# Side-chain swaps in a minibinder against peptidyl-prolyl cis-trans isomerase C

The target is peptidyl-prolyl cis-trans isomerase C, an enzyme that speeds the isomerization of peptide bonds preceding proline. Its site combines helix, strand and loop residues in a largely hydrophobic patch with polar and charged edges.

Target sequence: MFGWNKKKKTASARHILVSDREQCEALKAVIEAGADFAEVAKQHSTCPSGKNGGDLGSFRERQMVKEFNDVVFSAELHKVHGPVKTQFGYHLIEITERSTDK

Starting binder, 92 residues: NLIEVLVREIERFYARVERFVNRYGSRSRRARREARRFKRQMRRMIDRAQDIVDELLENGEISEEFAYAVFSFLGEHFMNMSSLLLLVINAQ

Predicted structure:
């Protein structure tokens, strides 16, 4: 569809992926208490992005799996969201940029 | 069929990404430039695949359930490839 891509939103995010919901909730609590998100990702995330502080870079709407995508394109920027369940496990997500936010 | 072709192309591209990342170890300026080229190609491939799936769904040629499965496949590969390529791009 010509022109269809012109209206797609983009965002940047970082995340932490773990297989256990209770672990995910515990990691969220320590980050909310002041732990550095990037260091927690390096120590605990099962995604290769964990070695880079959980950074997923920039992506278009719908490029990530639905549950992840829905959080990234609706939730508040610069806050840690989760646990978000996907086919990969449980995510903590922080949105760092979104094209619809000025 | 068209979906099968798209799936094979993305799997082949993913294998190329894995070989690239394993070979270079993410430490040179040349490797970073090449990783950015891979990332751009990845984005184009995923965008094109999504447009095709959207069109097939819109035309009634595939079900919502099948489209969801294909979108899940695309999302999985995008996340994994992005994660790998960013290790090279953001090294040092």
């Amino acid at each position: 569809m010509f022109g269809w891509n012109k209206k797609k939103k983009t965002a940047s995010a970082r995340h932490i992926l773990v297989s256990d919901r209770e672990q995910c909730e515990a990691l969220k609590a320590v980050i909310e208490a002041g732990a550095d998100f990037a260091e927690v990702a390096k120590q605990h995330s099962t995604c290769p992005s964990g070695k880079n502080g959980g950074d997923l870079g920039s992506f278009r709407e719908r490029q990530m799996v639905k549950e992840f995508n829905d959080v990234v394109f609706s939730a508040e920027l610069h806050k840690v969201h989760g646990p978000v369940k996907t086919q990969f496990g449980y995510h903590l997500i922080e949105i760092t940029e979104r094209s619809t936010d000025k | 069929n068209l979906i099968e072709v798209l799936v094979r192309e993305i799997e082949r591209f993913y294998a190329r990404v894995e070989r690239f990342v394993n070979r270079y170890g993410s430490r040179s300026r040349r490797a970073r430039r090449e990783a950015r080229r891979f990332k751009r190609q990845m984005r184009r491939m995923i965008d094109r695949a999504q447009d095709i799936v959207d069109e097939l769904l819109e035309n009634g040629e595939i079900s919502e359930e099948f489209a969801y499965a294909v979108f899940s496949f695309l999302g999985e590969h995008f996340m994994n490839m992005s994660s790998l390529l960013l290790l090279v791009i953001n090294a040092q």

The binder meets this site with helices 2 and 3. Every structure here is predicted, and each binding outcome is computed from the modelled interface rather than measured.

## M79K

With M79K, in helix 3, computed binding goes down sharply. Binder Met79 nestles among target His15, Met64, Phe68, Phe88 and His91, whereas the lysine design yields no reliable pose. Burying a charge in these largely nonpolar surroundings is the likely cost. The starting design remains the current lead.

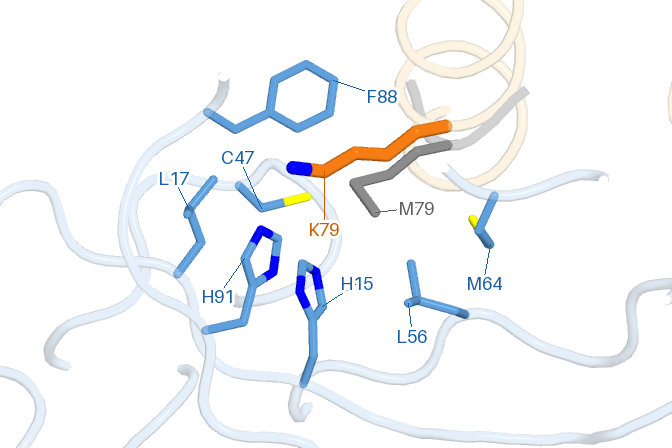
M79K laid onto the earlier pose, with the old side chain gray, the new one orange, and target residues including His15, Met64, Phe88 and His91 blue. These views use one predicted model apiece and draw its polar contacts as dashes; a bond that most other predictions lack is treated as absent in the text.

## Q50L, D51L and L87F

Combining Q50L, D51L and L87F sends computed binding down. In the lead, Gln50 of helix 2 lies against target Arg62 and Gln63 and hydrogen-bonds to the Arg62 backbone. Binder Asp51 has no consistent partner, and Leu87 of helix 3 rests on target Lys51. The new design cannot be placed confidently, and the result singles out none of its swaps.

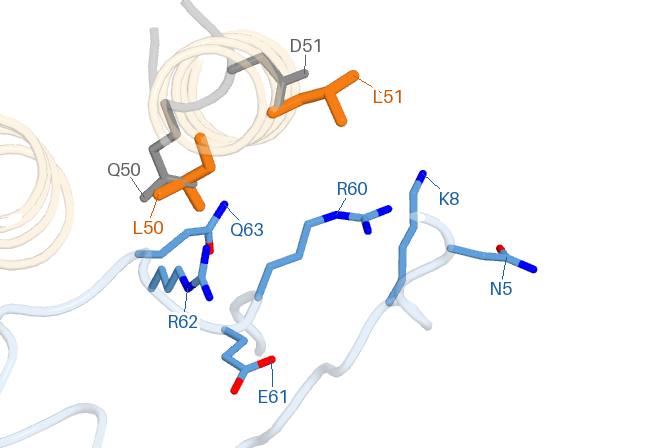
Q50L and D51L near target Lys8, Arg60, Arg62 and Gln63.

## L87F

L87F alone takes computed binding far down. Leucine's contact with target Lys51 gives way to an uncertain pose, suggesting that a rigid ring fits poorly near the end of helix 3. This swap could account for the preceding decline, which is milder despite its additional changes.

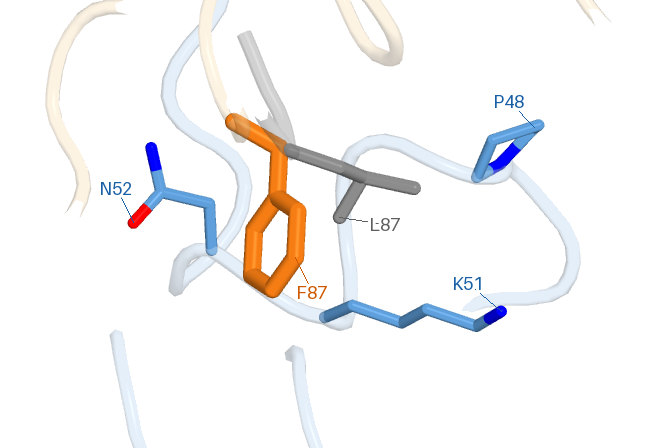
L87F beside target Pro48, Lys51 and Asn52.

## L74V

Computed binding drops steeply with L74V. Binder Leu74 only grazes target Gln63, and the valine design has no dependable pose, so contacts explain little. A shorter, β-branched side chain may destabilize helix 3 or its packing within the binder.

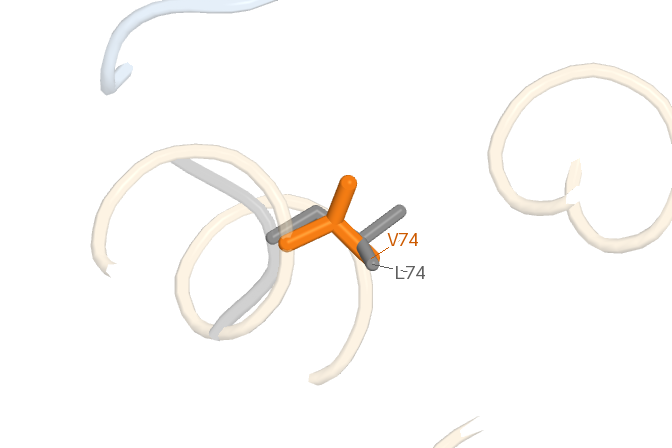
L74V laid onto the earlier pose, with no target residue close enough to draw.

## L86Y

L86Y lowers computed binding. Leu86 of helix 3 makes an aliphatic contact with target Leu56, while the tyrosine design lacks a trustworthy placement. The bulky ring may be hard to accommodate here.

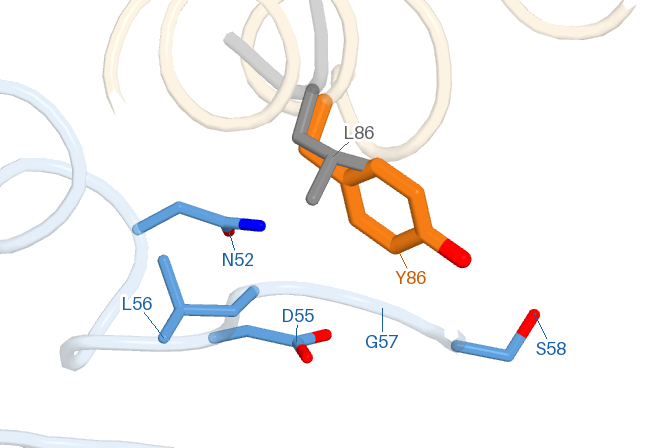
L86Y near target Asn52, Asp55 and Leu56.

## Q50I

With Q50I, computed binding goes up greatly, and this design becomes the current lead. Binder Ile50 gives up glutamine's hydrogen bond to the target Arg62 backbone and its contact with Gln63, but still lies against Arg62. Binder Arg43 also gains a hydrogen bond to target Ser58. A nonpolar group may suit the aliphatic stretch of Arg62, although leucine, tried only alongside other swaps, cannot confirm this.

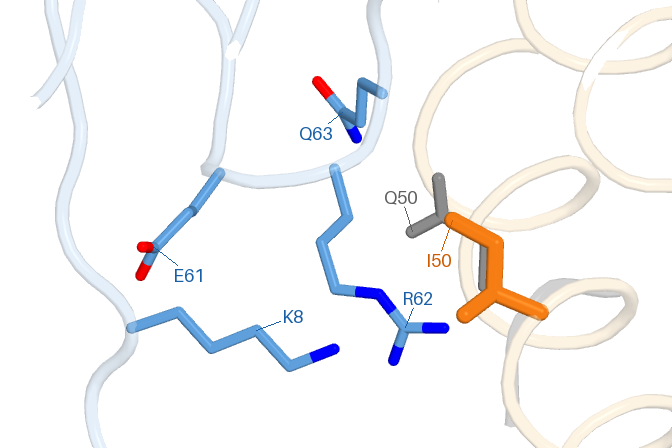
Q50I with target Lys8, Glu61, Arg62 and Gln63.

## F71I

F71I brings computed binding down heavily from the new lead. Phe71 of helix 3 leans on target Arg62, which isoleucine scarcely reaches, and binder Met79 loses contact with target His15. The ring's reach and broad face probably help cover the arginine.

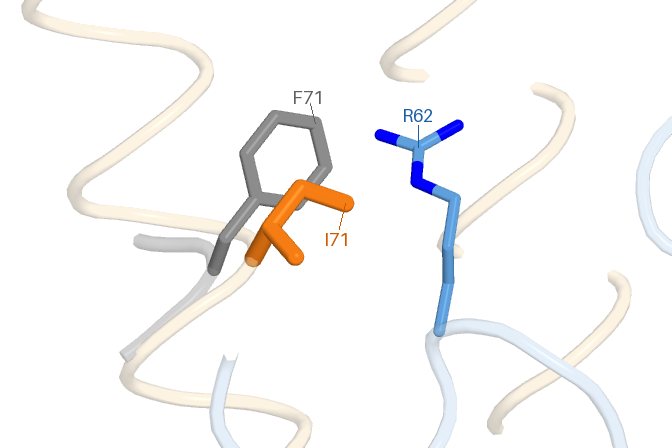
F71I next to target Arg62.

## K39R

Computed binding holds about level with K39R. In the current lead, Lys39 of helix 2 only brushes target Ser58, whereas arginine hydrogen-bonds to that residue's backbone. The bond brings no clear benefit, perhaps because water competes for it, and the swap is not kept.

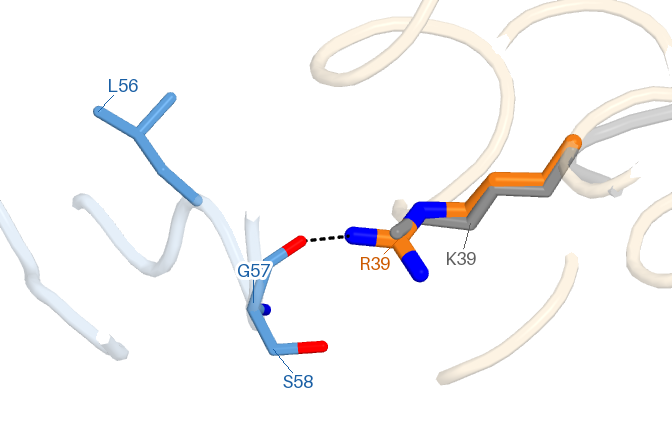
K39R along target Leu56, Gly57 and Ser58.

## S82T

S82T moves computed binding up and joins Q50I in the current lead. Ser82 of helix 3 hardly meets target Leu56, while threonine packs against it. The added methyl group plausibly fills a small gap beside the leucine.

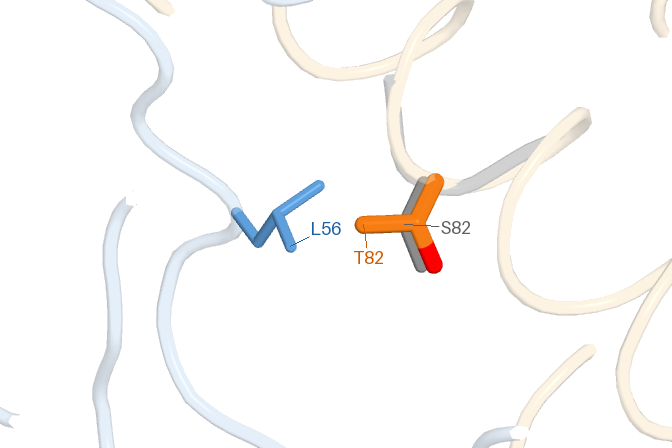
S82T beside target Leu56.

## R43T, F78N and T82Y

Together, R43T, F78N and T82Y drive computed binding far down, leaving no reliable pose. In the lead, binder Arg43 sits near the similarly charged target Arg60, binder Phe78 covers target Phe59, Gln63 and Met64, and binder Thr82 meets target Leu56. Losing the central ring or crowding position 82 could each outweigh any relief of charge repulsion, but their effects are not separated.

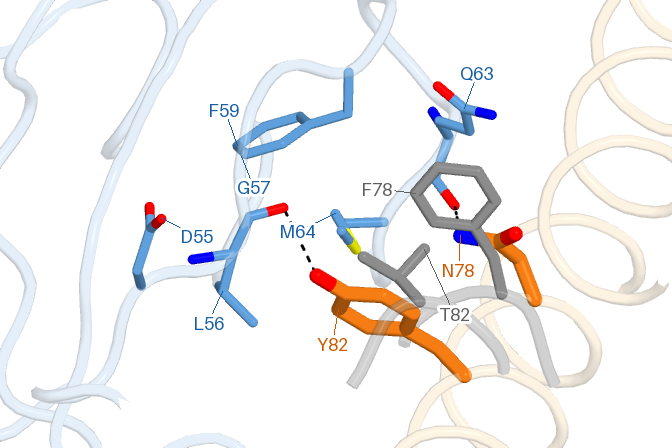
F78N and T82Y among target Leu56, Phe59, Gln63 and Met64.

## S83D

Computed binding falls sharply with S83D. Ser83 of helix 3 fits against target Pro48 and Ser49. Aspartate keeps the proline contact and hydrogen-bonds to Ser49, but the backbone bond from binder Leu86 to target Asn52 disappears. Stripping water from a carboxylate may cost more than the new bond returns.

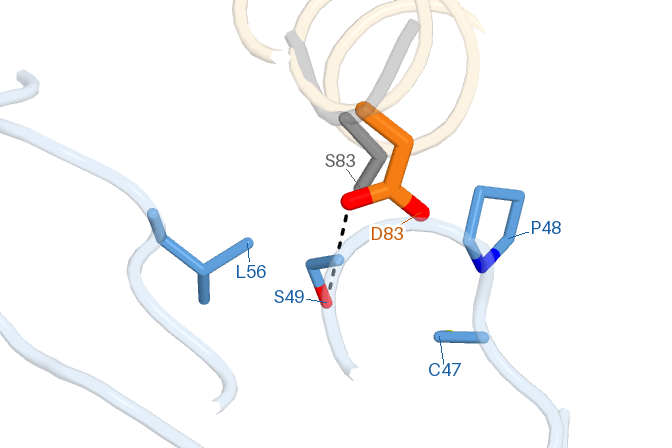
S83D with target Cys47, Pro48, Ser49 and Leu56.

## G75A

G75A sends computed binding down a long way. Gly75 of helix 3 skims target Gln63, Met64 and Val65, and alanine presses on the latter two. Binder Lys39 gains a bond to the target Ser58 backbone, while binder Ser72 loses its backbone bond to target Gln87. Even a methyl group seems to disturb the close seating of the helix.

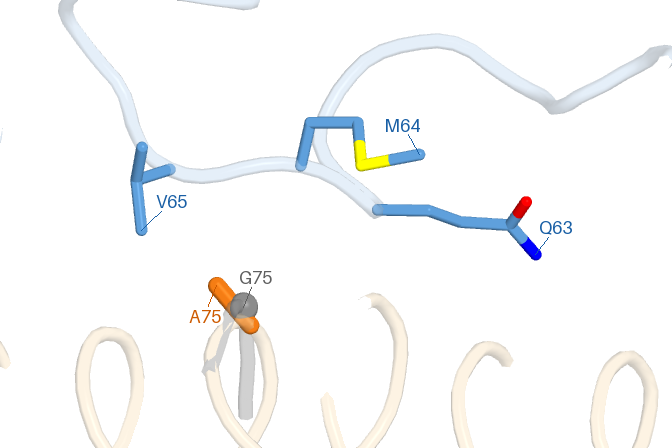
G75A facing target Gln63, Met64 and Val65.

## D51W, G75V and N80I

With D51W, G75V and N80I, computed binding goes down steeply and the pose becomes uncertain. In the current lead, binder Asp51 forms a salt bridge with target Lys8, and binder Asn80 lightly touches target Phe88. Tryptophan cannot keep that bridge, and valine likely crowds the narrow space over target Met64 and Val65, though neither cause is isolated.

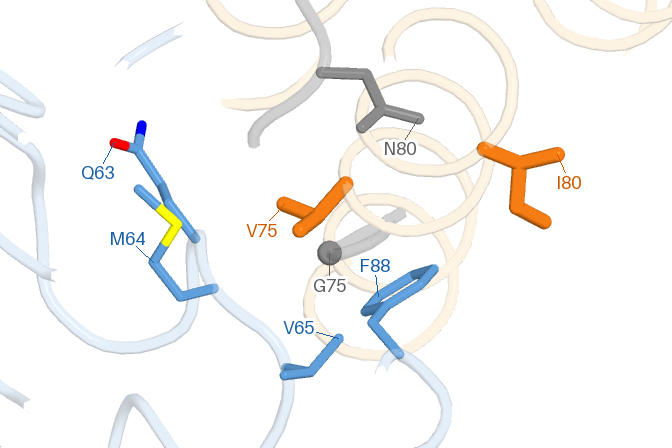
G75V and N80I near target Gln63, Met64, Val65 and Phe88.

## L86Q

L86Q leaves computed binding essentially unchanged and is not carried forward. Glutamine retains leucine's backbone bond to target Asn52 and contact with Leu56, and extends to Asp55 and Gly57. Binder Lys39 and Arg43 gain hydrogen bonds, while binder Met79, Thr82 and Ser83 lose some packing. These shifts may cancel, with a flexible chain apparently easier to house than tyrosine's ring.

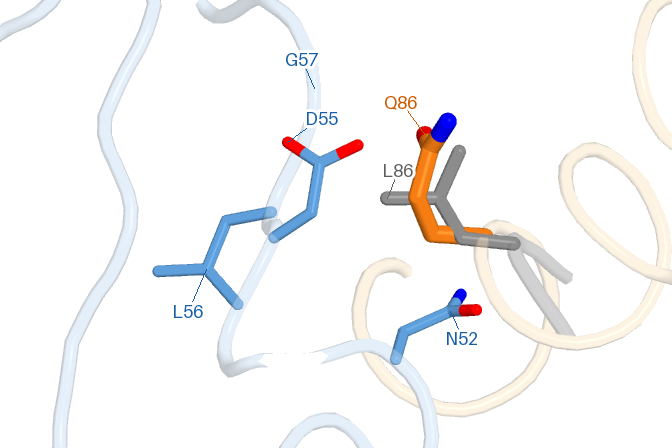
L86Q alongside target Asn52, Asp55, Leu56 and Gly57.

## I46V, D54E and G75D

Computed binding plunges when I46V, D54E and G75D are combined, and no confident placement emerges. On helix 2 of the lead, Ile46 rests on target Gln63 and Asp54 forms a salt bridge with target Arg62. Both swaps there are conservative, so aspartate in place of Gly75, near target Met64 and Val65, is the natural suspect, although the others may contribute.

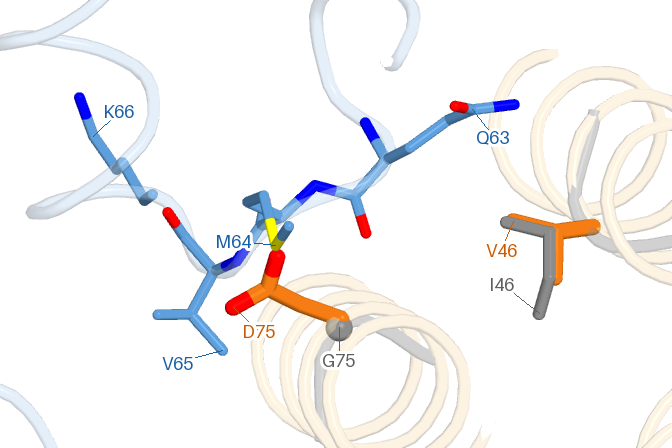
G75D and I46V laid onto the earlier pose, with target Gln63, Met64, Val65 and Lys66.

## Y14F

Y14F makes no appreciable difference to computed binding, and the lead stands. Neither ring at this helix 1 position has a lasting target contact. Binder Thr82 loses its packing on target Leu56 without evident penalty, so that contact may not fully explain the benefit of S82T.

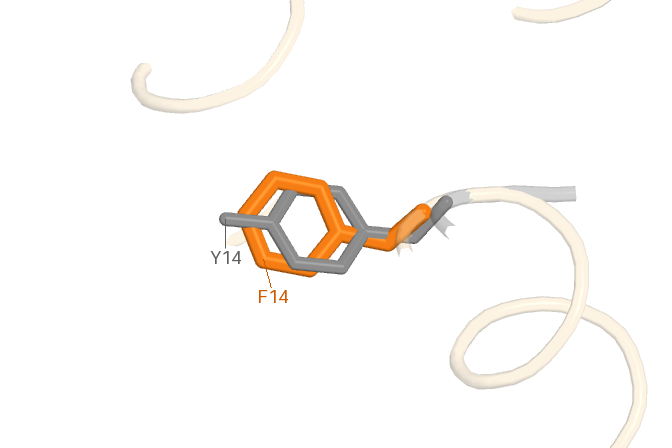
Y14F, with no target residue near enough to draw.

## K39R, E76G and N80K

Computed binding goes up with K39R, E76G and N80K, and all three enter the current lead. Binder Arg39 again bonds to the target Ser58 backbone. In helix 3, Glu76 hydrogen-bonds to target Gln87 and lies on Phe88, whereas glycine only skims these and Val65. Binder Lys80 packs against Phe88, which asparagine merely grazes. Contacts from binder Met79 to target His15 and binder Ser83 to target Ser49 lapse. Since K39R alone is neutral in an earlier lead, the gain probably involves position 76, 80 or both.

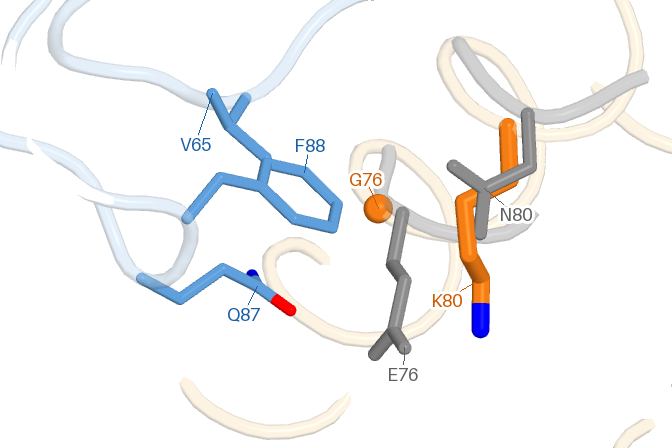
E76G and N80K by target Val65, Gln87 and Phe88.

## R43E, K80A and L86F

R43E, K80A and L86F pull computed binding far below the current lead. Binder Arg43 hydrogen-bonds to the backbone and side chain of target Ser58, which glutamate hardly reaches. Binder Ala80 loses lysine's contact with target Phe88. Binder Phe86 keeps the contacts with target Asn52 and Leu56 and adds Asp55 and Gly57. The lost interactions, the bulkier ring or both could be responsible.

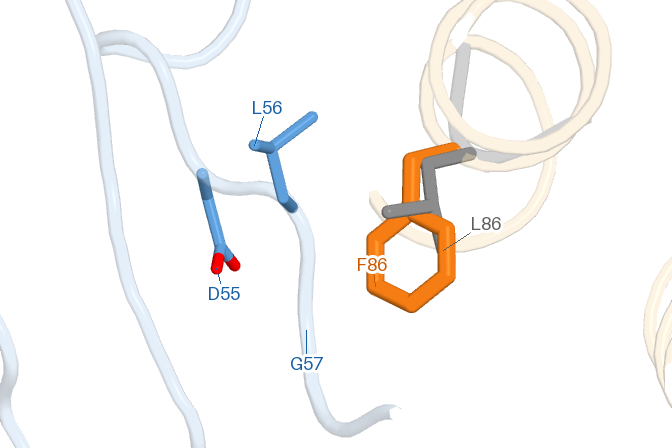
L86F beside target Asp55, Leu56 and Gly57.

## K39R, Q50I, E76G, N80K and S82T combined

The best design overall carries these five swaps. Its computed binding is far above that of the start, and its interface is predicted with confidence.

Final binder: NLIEVLVREIERFYARVERFVNRYGSRSRRARREARRFRRQMRRMIDRAIDIVDELLENGEISEEFAYAVFSFLGGHFMKMTSLLLLVINAQ

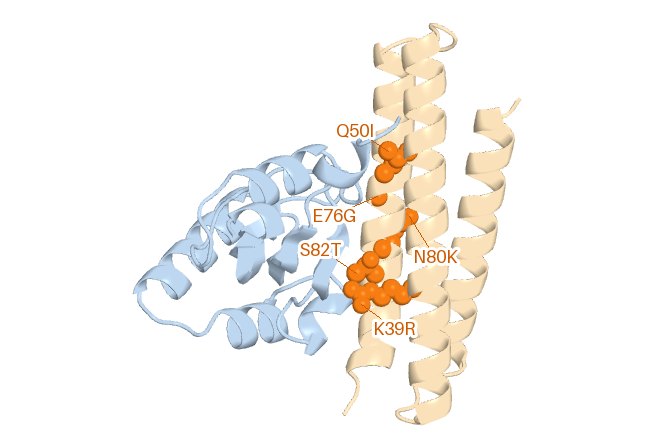
The final complex, with the target pale blue, the binder pale orange and side chains that differ from the start as orange spheres.

## What the target wants from a binder

The predictions favor a hydrophobic center on helix 3, with binder Phe78 over target Phe59 and Met64, and binder Met79 among target Met64, Phe68, Phe88 and His91. Around it they prefer small binder residues: Gly75, Thr82 and an uncharged Ser83. Leucine suits positions 74 and 87, position 86 accepts leucine or glutamine, and Gly76 with Lys80 appears to suit target Phe88.

At the edge, the models favor surrounding target Arg62 with the binder's aliphatic Ile50, aromatic Phe71 and acidic Asp54. Binder Arg39 and Arg43 donate hydrogen bonds to target Ser58, and binder Asp47 pairs with target Arg60, though none of these three is shown to be individually necessary.

The predictions argue against lysine at binder position 79, aspartate at 83, anything larger than glycine at 75, smaller side chains at 71 or 74, and aromatic rings at 86 or 87. An added contact or hydrogen bond does not by itself raise computed binding, and size and polarity suited to the local surface appear to matter more.